# A nanobody against a bacterial MGMT family protein

The nanobody starts out covering the exposed face of a helix on a bacterial MGMT family protein, along with parts of the neighboring loops. This surface offers a small hydrophobic patch bordered by charged side chains. Every structure and outcome described here is computed, and none has been checked by experiment.

Target sequence: MYSLNLKRKGNCFEEVYKVVRNIPEGKVMTYGQISRILGISPRTVGWALHSNKDPVNVPCHRVVNKDGRIAPGYVFGGQGEQRMKLISEGIEFIDDCHVNKSFIVC

Starting nanobody, numbered sequentially along the chain: QVQLVESGGGLVQAGGSLRLSCAASGRTFSRKAMGWFRQAPGKERDIVAAISHNGRTTYYADSVKGRFTISRDNAKNTVYLQMNSLKPEDTAVYYCNALSPLGMSSKYYSSWGQGTQVTVSS

Computed backbone of the complex, before any changes:
Amino acid sequence: MYSLNLKRKGNCFEEVYKVVRNIPEGKVMTYGQISRILGISPRTVGWALHSNKDPVNVPCHRVVNKDGRIAPGYVFGGQGEQRMKLISEGIEFIDDCHVNKSFIVC
Amino acid sequence: QVQLVESGGGLVQAGGSLRLSCAASGRTFSRKAMGWFRQAPGKERDIVAAISHNGRTTYYADSVKGRFTISRDNAKNTVYLQMNSLKPEDTAVYYCNALSPLGMSSKYYSSWGQGTQVTVSS
Repeated sequence: MYSLNLKRKGNCFEEVYKVVRNIPEGKVMTYGQISRILGISPRTVGWALHSNKDPVNVPCHRVVNKDGRIAPGYVFGGQGEQRMKLISEGIEFIDDCHVNKSFIVC
Repeated sequence: QVQLVESGGGLVQAGGSLRLSCAASGRTFSRKAMGWFRQAPGKERDIVAAISHNGRTTYYADSVKGRFTISRDNAKNTVYLQMNSLKPEDTAVYYCNALSPLGMSSKYYSSWGQGTQVTVSS
């Protein structure tokens, strides 16, 4: 019942943004986790996040790959900006571009 | 509220070193990621380096990577920037602040200290 009768079918980008809005500060989610929740490919998740026009309310910097790697082409200022936003939220890194996997939501 | 006092700046010849200090007040310092920023004349204030609350994770702008080292001492509520191999391009007023998760733009920061001037002569 919920949302089905008011949503545009096939707007998978907005469904990605809804999942991402709920990632808590201080945690991250993987492309694969979002892919499984929504039934869409991880590549499609990546495209949705690249297309995000509202990084304040859709914290796409909180999405990493299965190994904890931050995006090489983070659209809102590059990989360094994503790293900085995550550091400011208390995320720990194991090297320059991989978050500690303990920060991935269950 | 947190007050930030930067010190350790000065005039130095290219290739030289300086160590900046940032003394912060308030009990929340040890729970905040901290950053050093710099502002050259006529330019925007830009991030230089950042450090996580426990000191285990750092970030450096590409222009300073390998030359600058950020560190912190939470018992003293102090953040440091060791600046080695200084270049004329490093000339700026240096500021510290707690990092904003909203981004690096000056609009996400409501207060700054007076900063400390670093001048690197050729």

On the helix, target M84 is surrounded by binder I47, A50, Y59, L99 and M104, while target I87 meets binder A33 and T57. CDR2 also hydrogen bonds to target E92 and F93 in the following loop. All mutations are in the binder, and each candidate is built on and compared with the baseline, the best design so far.

## The helix face and its borders

The first candidate is T57V/P101Q. In CDR2, T57 lies against target I87 and F93 and hydrogen bonds to the F93 backbone, while P101 in CDR3 rests on target E89. The pair is predicted to weaken binding, and the nanobody has no reliable placement. Valine lacks threonine's hydroxyl, which may matter, but so may the loss of proline's rigidity.

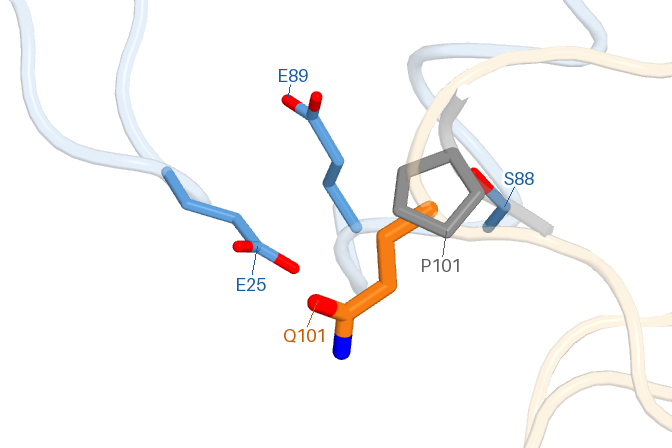
P101Q is overlaid on the baseline pose near target E25, S88 and E89, with the old side chain gray, the new one orange and target residues blue. In every panel, a dashed line is a polar contact in that particular model; the text goes by what most predictions agree on, which may be fewer bonds.

M104F/S110T changes a CDR3 methionine that contacts target E81 and M84, and a serine with no stable partner. This is computed to be unfavorable. The binding mode is uncertain, so a poor fit of the rigid ring is only a guess.

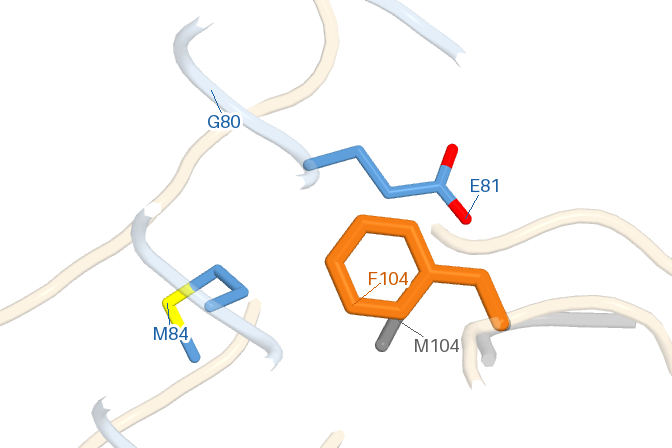
M104F is shown with target G80, E81 and M84.

In A50M/T58H/L99N, the original alanine touches target M84, the threonine backbone hydrogen bonds to target R83, and the leucine covers target M84 and S88. The result is a predicted loss, without a trustworthy pose. Crowding at position 50 is plausible, though the mutations cannot be separated.

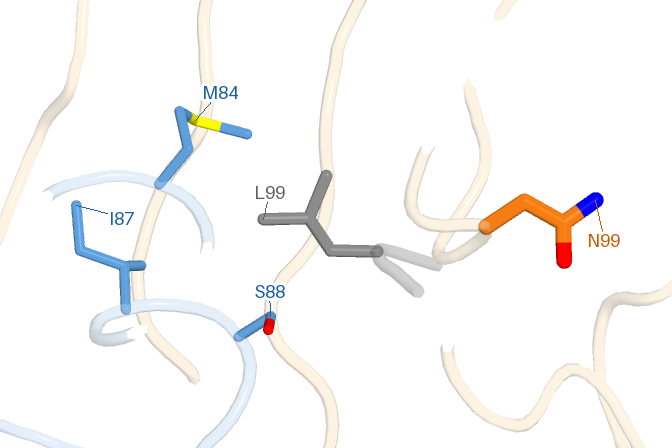
L99N is superimposed on the baseline pose beside target M84, I87 and S88.

T58D/L102W alters the same threonine and the CDR3 leucine that reaches target V56. Predicted binding is reduced. No dependable complex emerges, so there are no contacts to explain why.

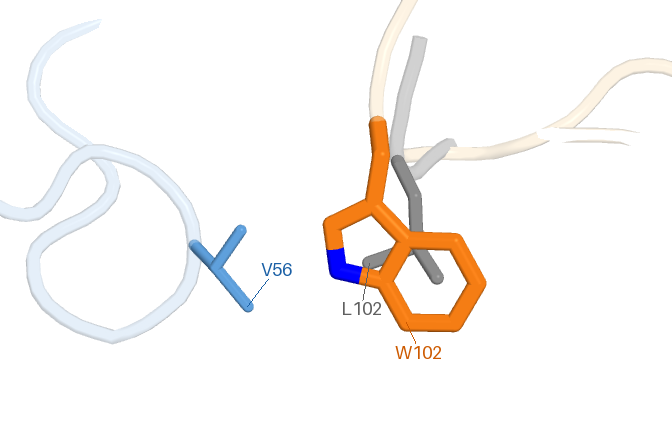
L102W is shown next to target V56.

A50G/Y59A trims two CDR2 side chains that both lean on target M84. This candidate is superior by the score and becomes the baseline. G50 only grazes M84, but A59 sits against target R83 and M84. Binder A33 gains contact with target S88, while L99 loses M84. Removing the tyrosine ring may let the helix settle differently against the nanobody, although the glycine could also contribute.

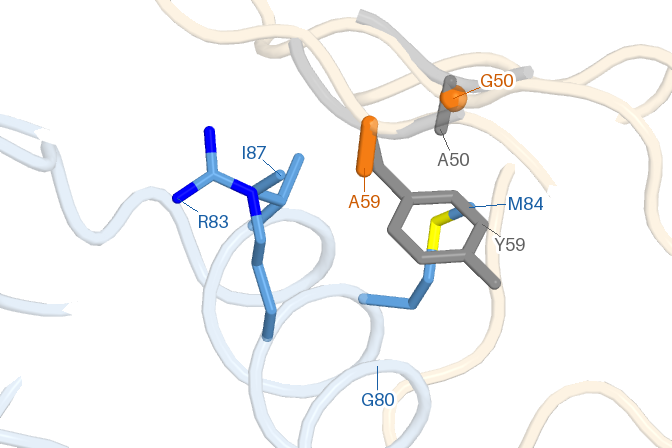
Y59A and A50G appear with target G80, R83, M84 and I87.

## CDR2 opposite target I87

I51V/S52Y replaces two residues that just brush target I87. The predicted loss is large, and the pose becomes uncertain. There may be too little room for tyrosine at position 52, though I51V could also disturb the nanobody's own packing.

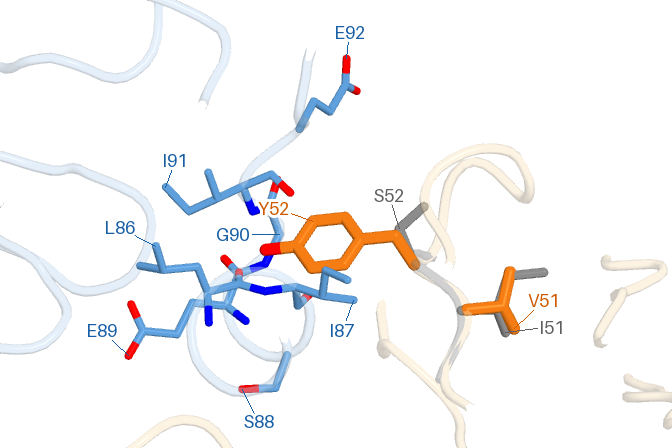
S52Y and I51V are overlaid on the baseline pose along target L86 through E92.

S52L/T57Q changes that serine again, together with the threonine that contacts target I87 and F93. It is computed to be strongly unfavorable, again with no well-defined placement. A bulkier residue at 52 is common to both candidates, which suggests that this site is tight.

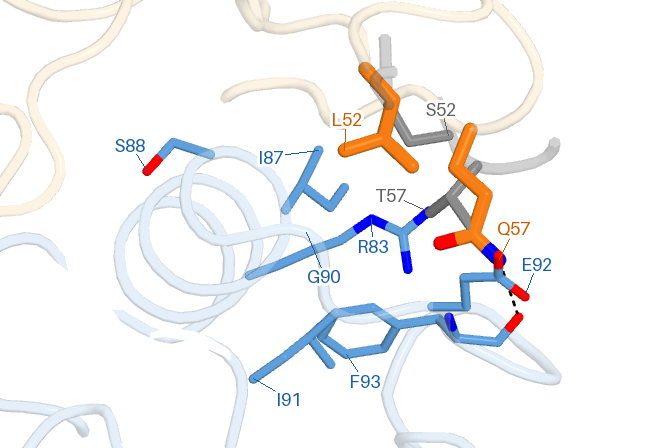
T57Q and S52L are shown with target residues including R83, I87, E92 and F93.

## CDR2 and CDR3 on either side of the helix

G50A/G103R restores the methyl group near target M84 and replaces a CDR3 glycine that skims target E81 and K85. The candidate is inferior by the score. An arginine could in principle pair with E81, but there is no reliable structure to support that.

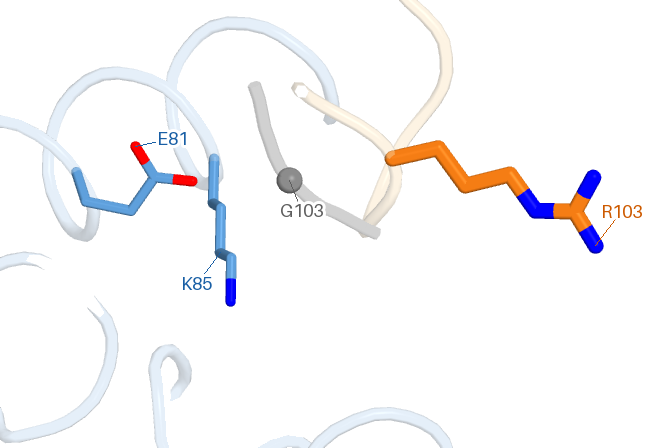
G103R is shown beside target E81 and K85.

T57Q/L99S/G103R changes the threonine on target I87 and F93, the leucine on target S88, and the same CDR3 glycine. The combination is predicted to strengthen binding, and all three mutations are carried forward.

The nanobody shifts on the target. R103 lies along target E25, in a separate loop, forming a salt bridge and a hydrogen bond between the backbones. The backbone of binder S100 also bonds to E25. Q57 keeps the contact and hydrogen bond with target F93, S99 meets target E89, and framework residues I47 and A61 pick up target K85 and M84, respectively. In exchange, binder A33 leaves target I87, and binder N54 and R56 release target E92.

T57Q and G103R each appeared in a losing candidate, so their context evidently matters. Perhaps the smaller residue at 99 permits the shift that brings arginine to E25.

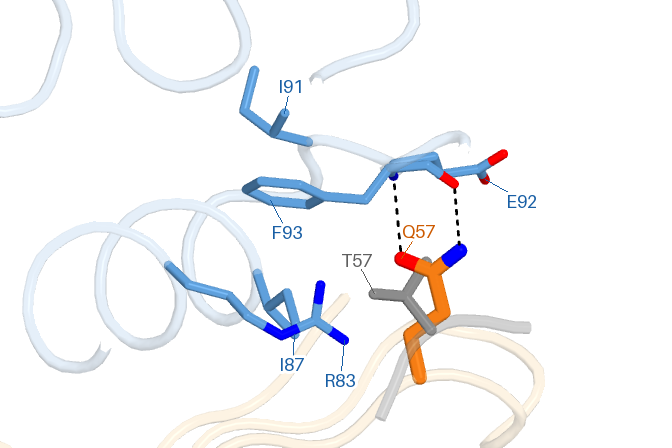
T57Q is shown among target R83, I87, I91, E92 and F93.

T58R/M104W acts on this shifted pose, where T58 lies at the fringe of target R83 and I87, and M104 rests against target N22 and P24. Predicted binding is reduced. R58 remains peripheral, and W104 keeps P24 but loses N22. A flexible methionine may follow this loop better than a rigid ring, and arginine near target R83 could add repulsion.

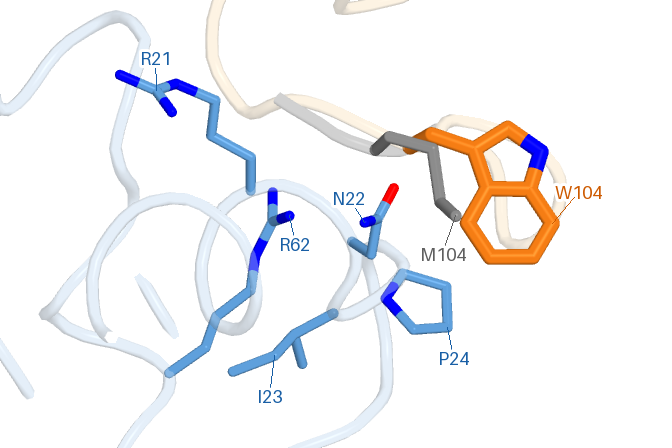
M104W is shown with target R21 through P24 and R62.

G50V/R103M/S106N replaces a glycine in faint contact with target M84, I87 and S88, the arginine holding target E25, and a serine grazing target N57. It is far inferior by the score. V50 does engage those helix residues, but M103 and N106 have no stable partners. The pose moves, adding some helix contacts while breaking those of binder I47, A61 and S99 with target K85, M84 and E89. Losing the hold on E25 is a likely cost, and valine may also displace the helix.

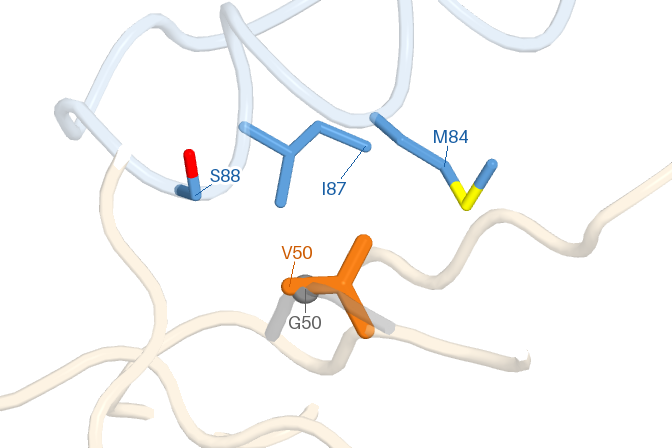
G50V is shown facing target M84, I87 and S88.

G50A/S100N changes that same glycine and the serine whose backbone bonds to target E25. This is a predicted gain and gives the new baseline. A50 nestles against target M84, I87 and S88, and N100 preserves the backbone bond, though binder A59 loses target R83. The contacts suggest that a methyl group fills a small gap in this pose, but a contribution from asparagine cannot be excluded.

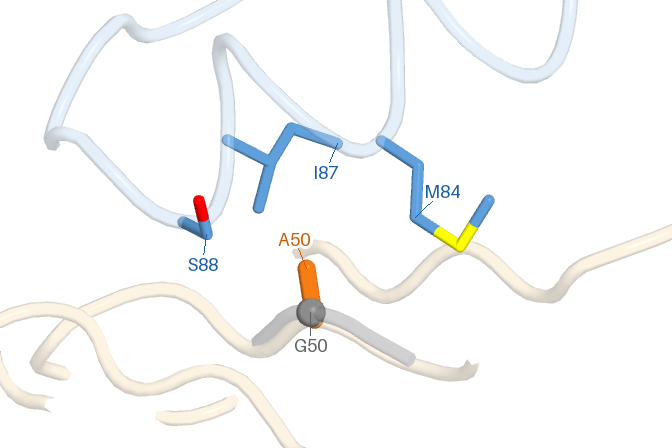
G50A is shown opposite target M84, I87 and S88.

## The target loops around E25 and N57

In S52I/N100K/S105M, the outgoing S52 lightly touches target I87, N100 bonds to target E25, and S105 lies against target N57 and hydrogen bonds to its backbone. The mutations are predicted to weaken binding sharply. I52 makes fuller contact with I87, but the pose shifts, K100 hardly reaches E25, and M105 has no lasting contact. Binder R103 loses its backbone bond to E25, and binder I47 and A50 lose target K85 and M84. Bulk at 52 is again suspect, alongside the lost hydrogen bonds.

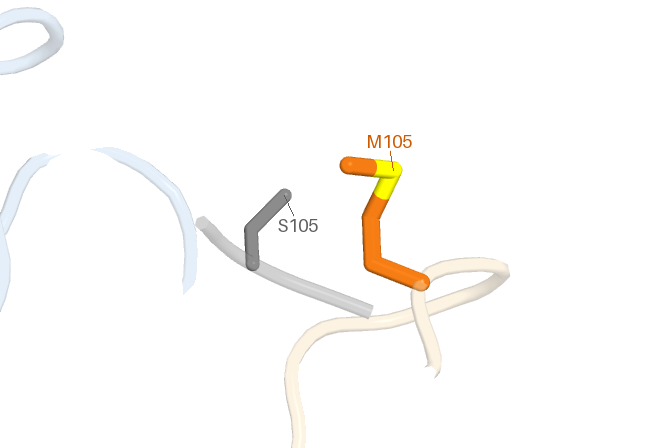
S105M is shown with the baseline binder laid onto the new pose and no target residue close enough to draw.

T58E/N100D/R103Y changes the threonine near target R83 and I87 and both residues that hold target E25. Predicted binding is greatly reduced. E58 stays marginal and D100 keeps the backbone bond, but Y103 makes only glancing contact with E25. The likely problem is removing the salt bridge while placing a negative charge near the target's glutamate.

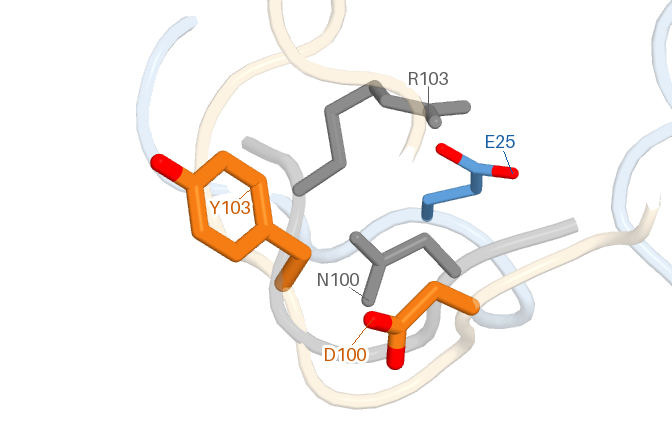
R103Y and N100D are shown with target E25.

Q57S/M104G shortens the glutamine bonded to target F93 and the methionine that covers target N22 and P24 and bonds through its backbone to target R62. A large predicted loss follows. S57 no longer reaches F93, and G104 retains only loose contacts. Both sites probably need side-chain length, and glycine may also make CDR3 too mobile.

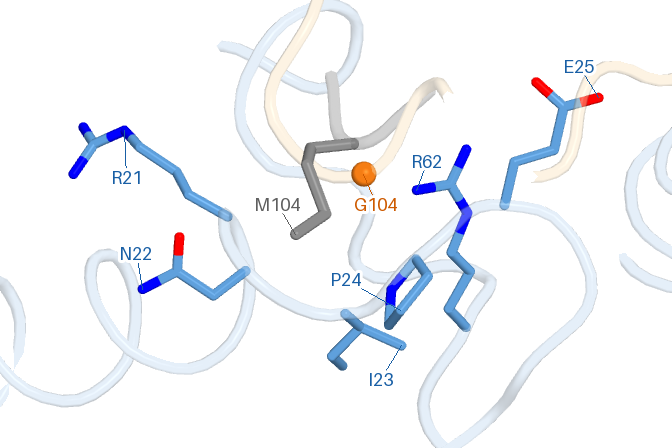
M104G is shown against target R21 through E25 and R62.

A98M/S106Y enlarges an alanine at the edge of target E25 and a serine that now hydrogen bonds to target N57. Predicted binding is essentially unchanged, so the baseline stays. M98 remains peripheral, while Y106 trades the hydrogen bond for contact with target V56, possibly an even exchange.

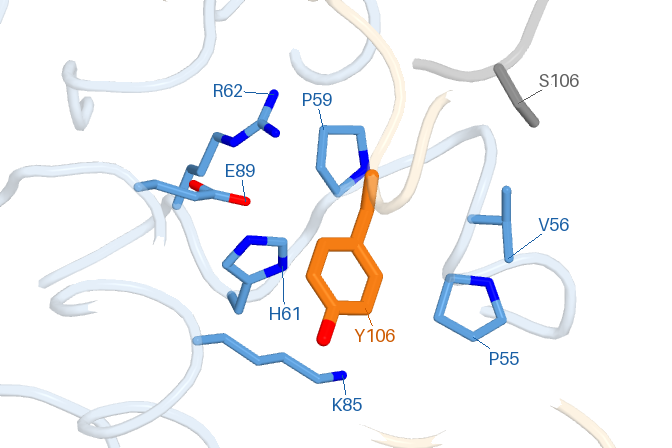
S106Y is shown with the baseline binder laid onto the new pose, near target residues including P55, V56, P59 and R62.

## The whole interface

The best design comes from the G50A/S100N candidate and is far superior to the start by the score, with a confidently predicted interface. Because position 50 has returned to alanine, its net mutations are T57Q/Y59A/L99S/S100N/G103R.

Final sequence: QVQLVESGGGLVQAGGSLRLSCAASGRTFSRKAMGWFRQAPGKERDIVAAISHNGRQTAYADSVKGRFTISRDNAKNTVYLQMNSLKPEDTAVYYCNASNPLRMSSKYYSSWGQGTQVTVSS

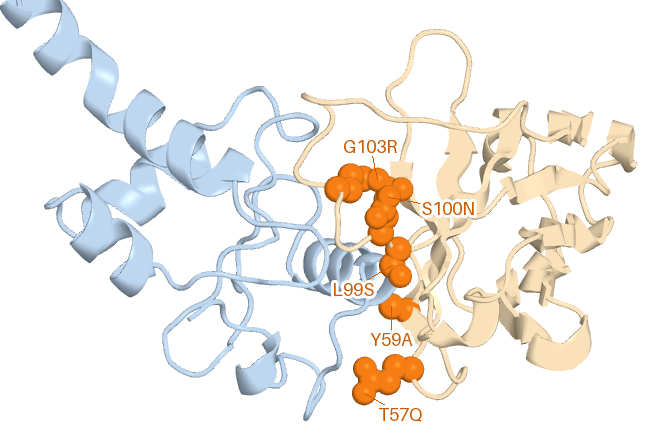
The final complex shows the target in pale blue and the binder in pale orange, with side chains that differ from the start as orange spheres.

Against the target helix, the predictions favor a compact, mostly nonpolar surface. Binder A33, I47, A50, A59 and A61 together cover target M84, K85, I87 and S88, with a small serine at 99 beside target E89.

Around the helix, they favor longer side chains that reach the loops: glutamine at 57 for the backbone of target F93, arginine at 103 for target E25, and flexible methionine at 104 for target N22 and P24. The backbone at binder position 100 adds to the hold on E25, and serines 105 and 106 bond to target N57, although 106 appears to tolerate tyrosine.

The predictions argue against going larger than alanine at 50 or serine at 52, replacing R103, or shortening 57 and 104 together. Since every candidate combines mutations, these preferences are inferences, and they may hold only for this pose.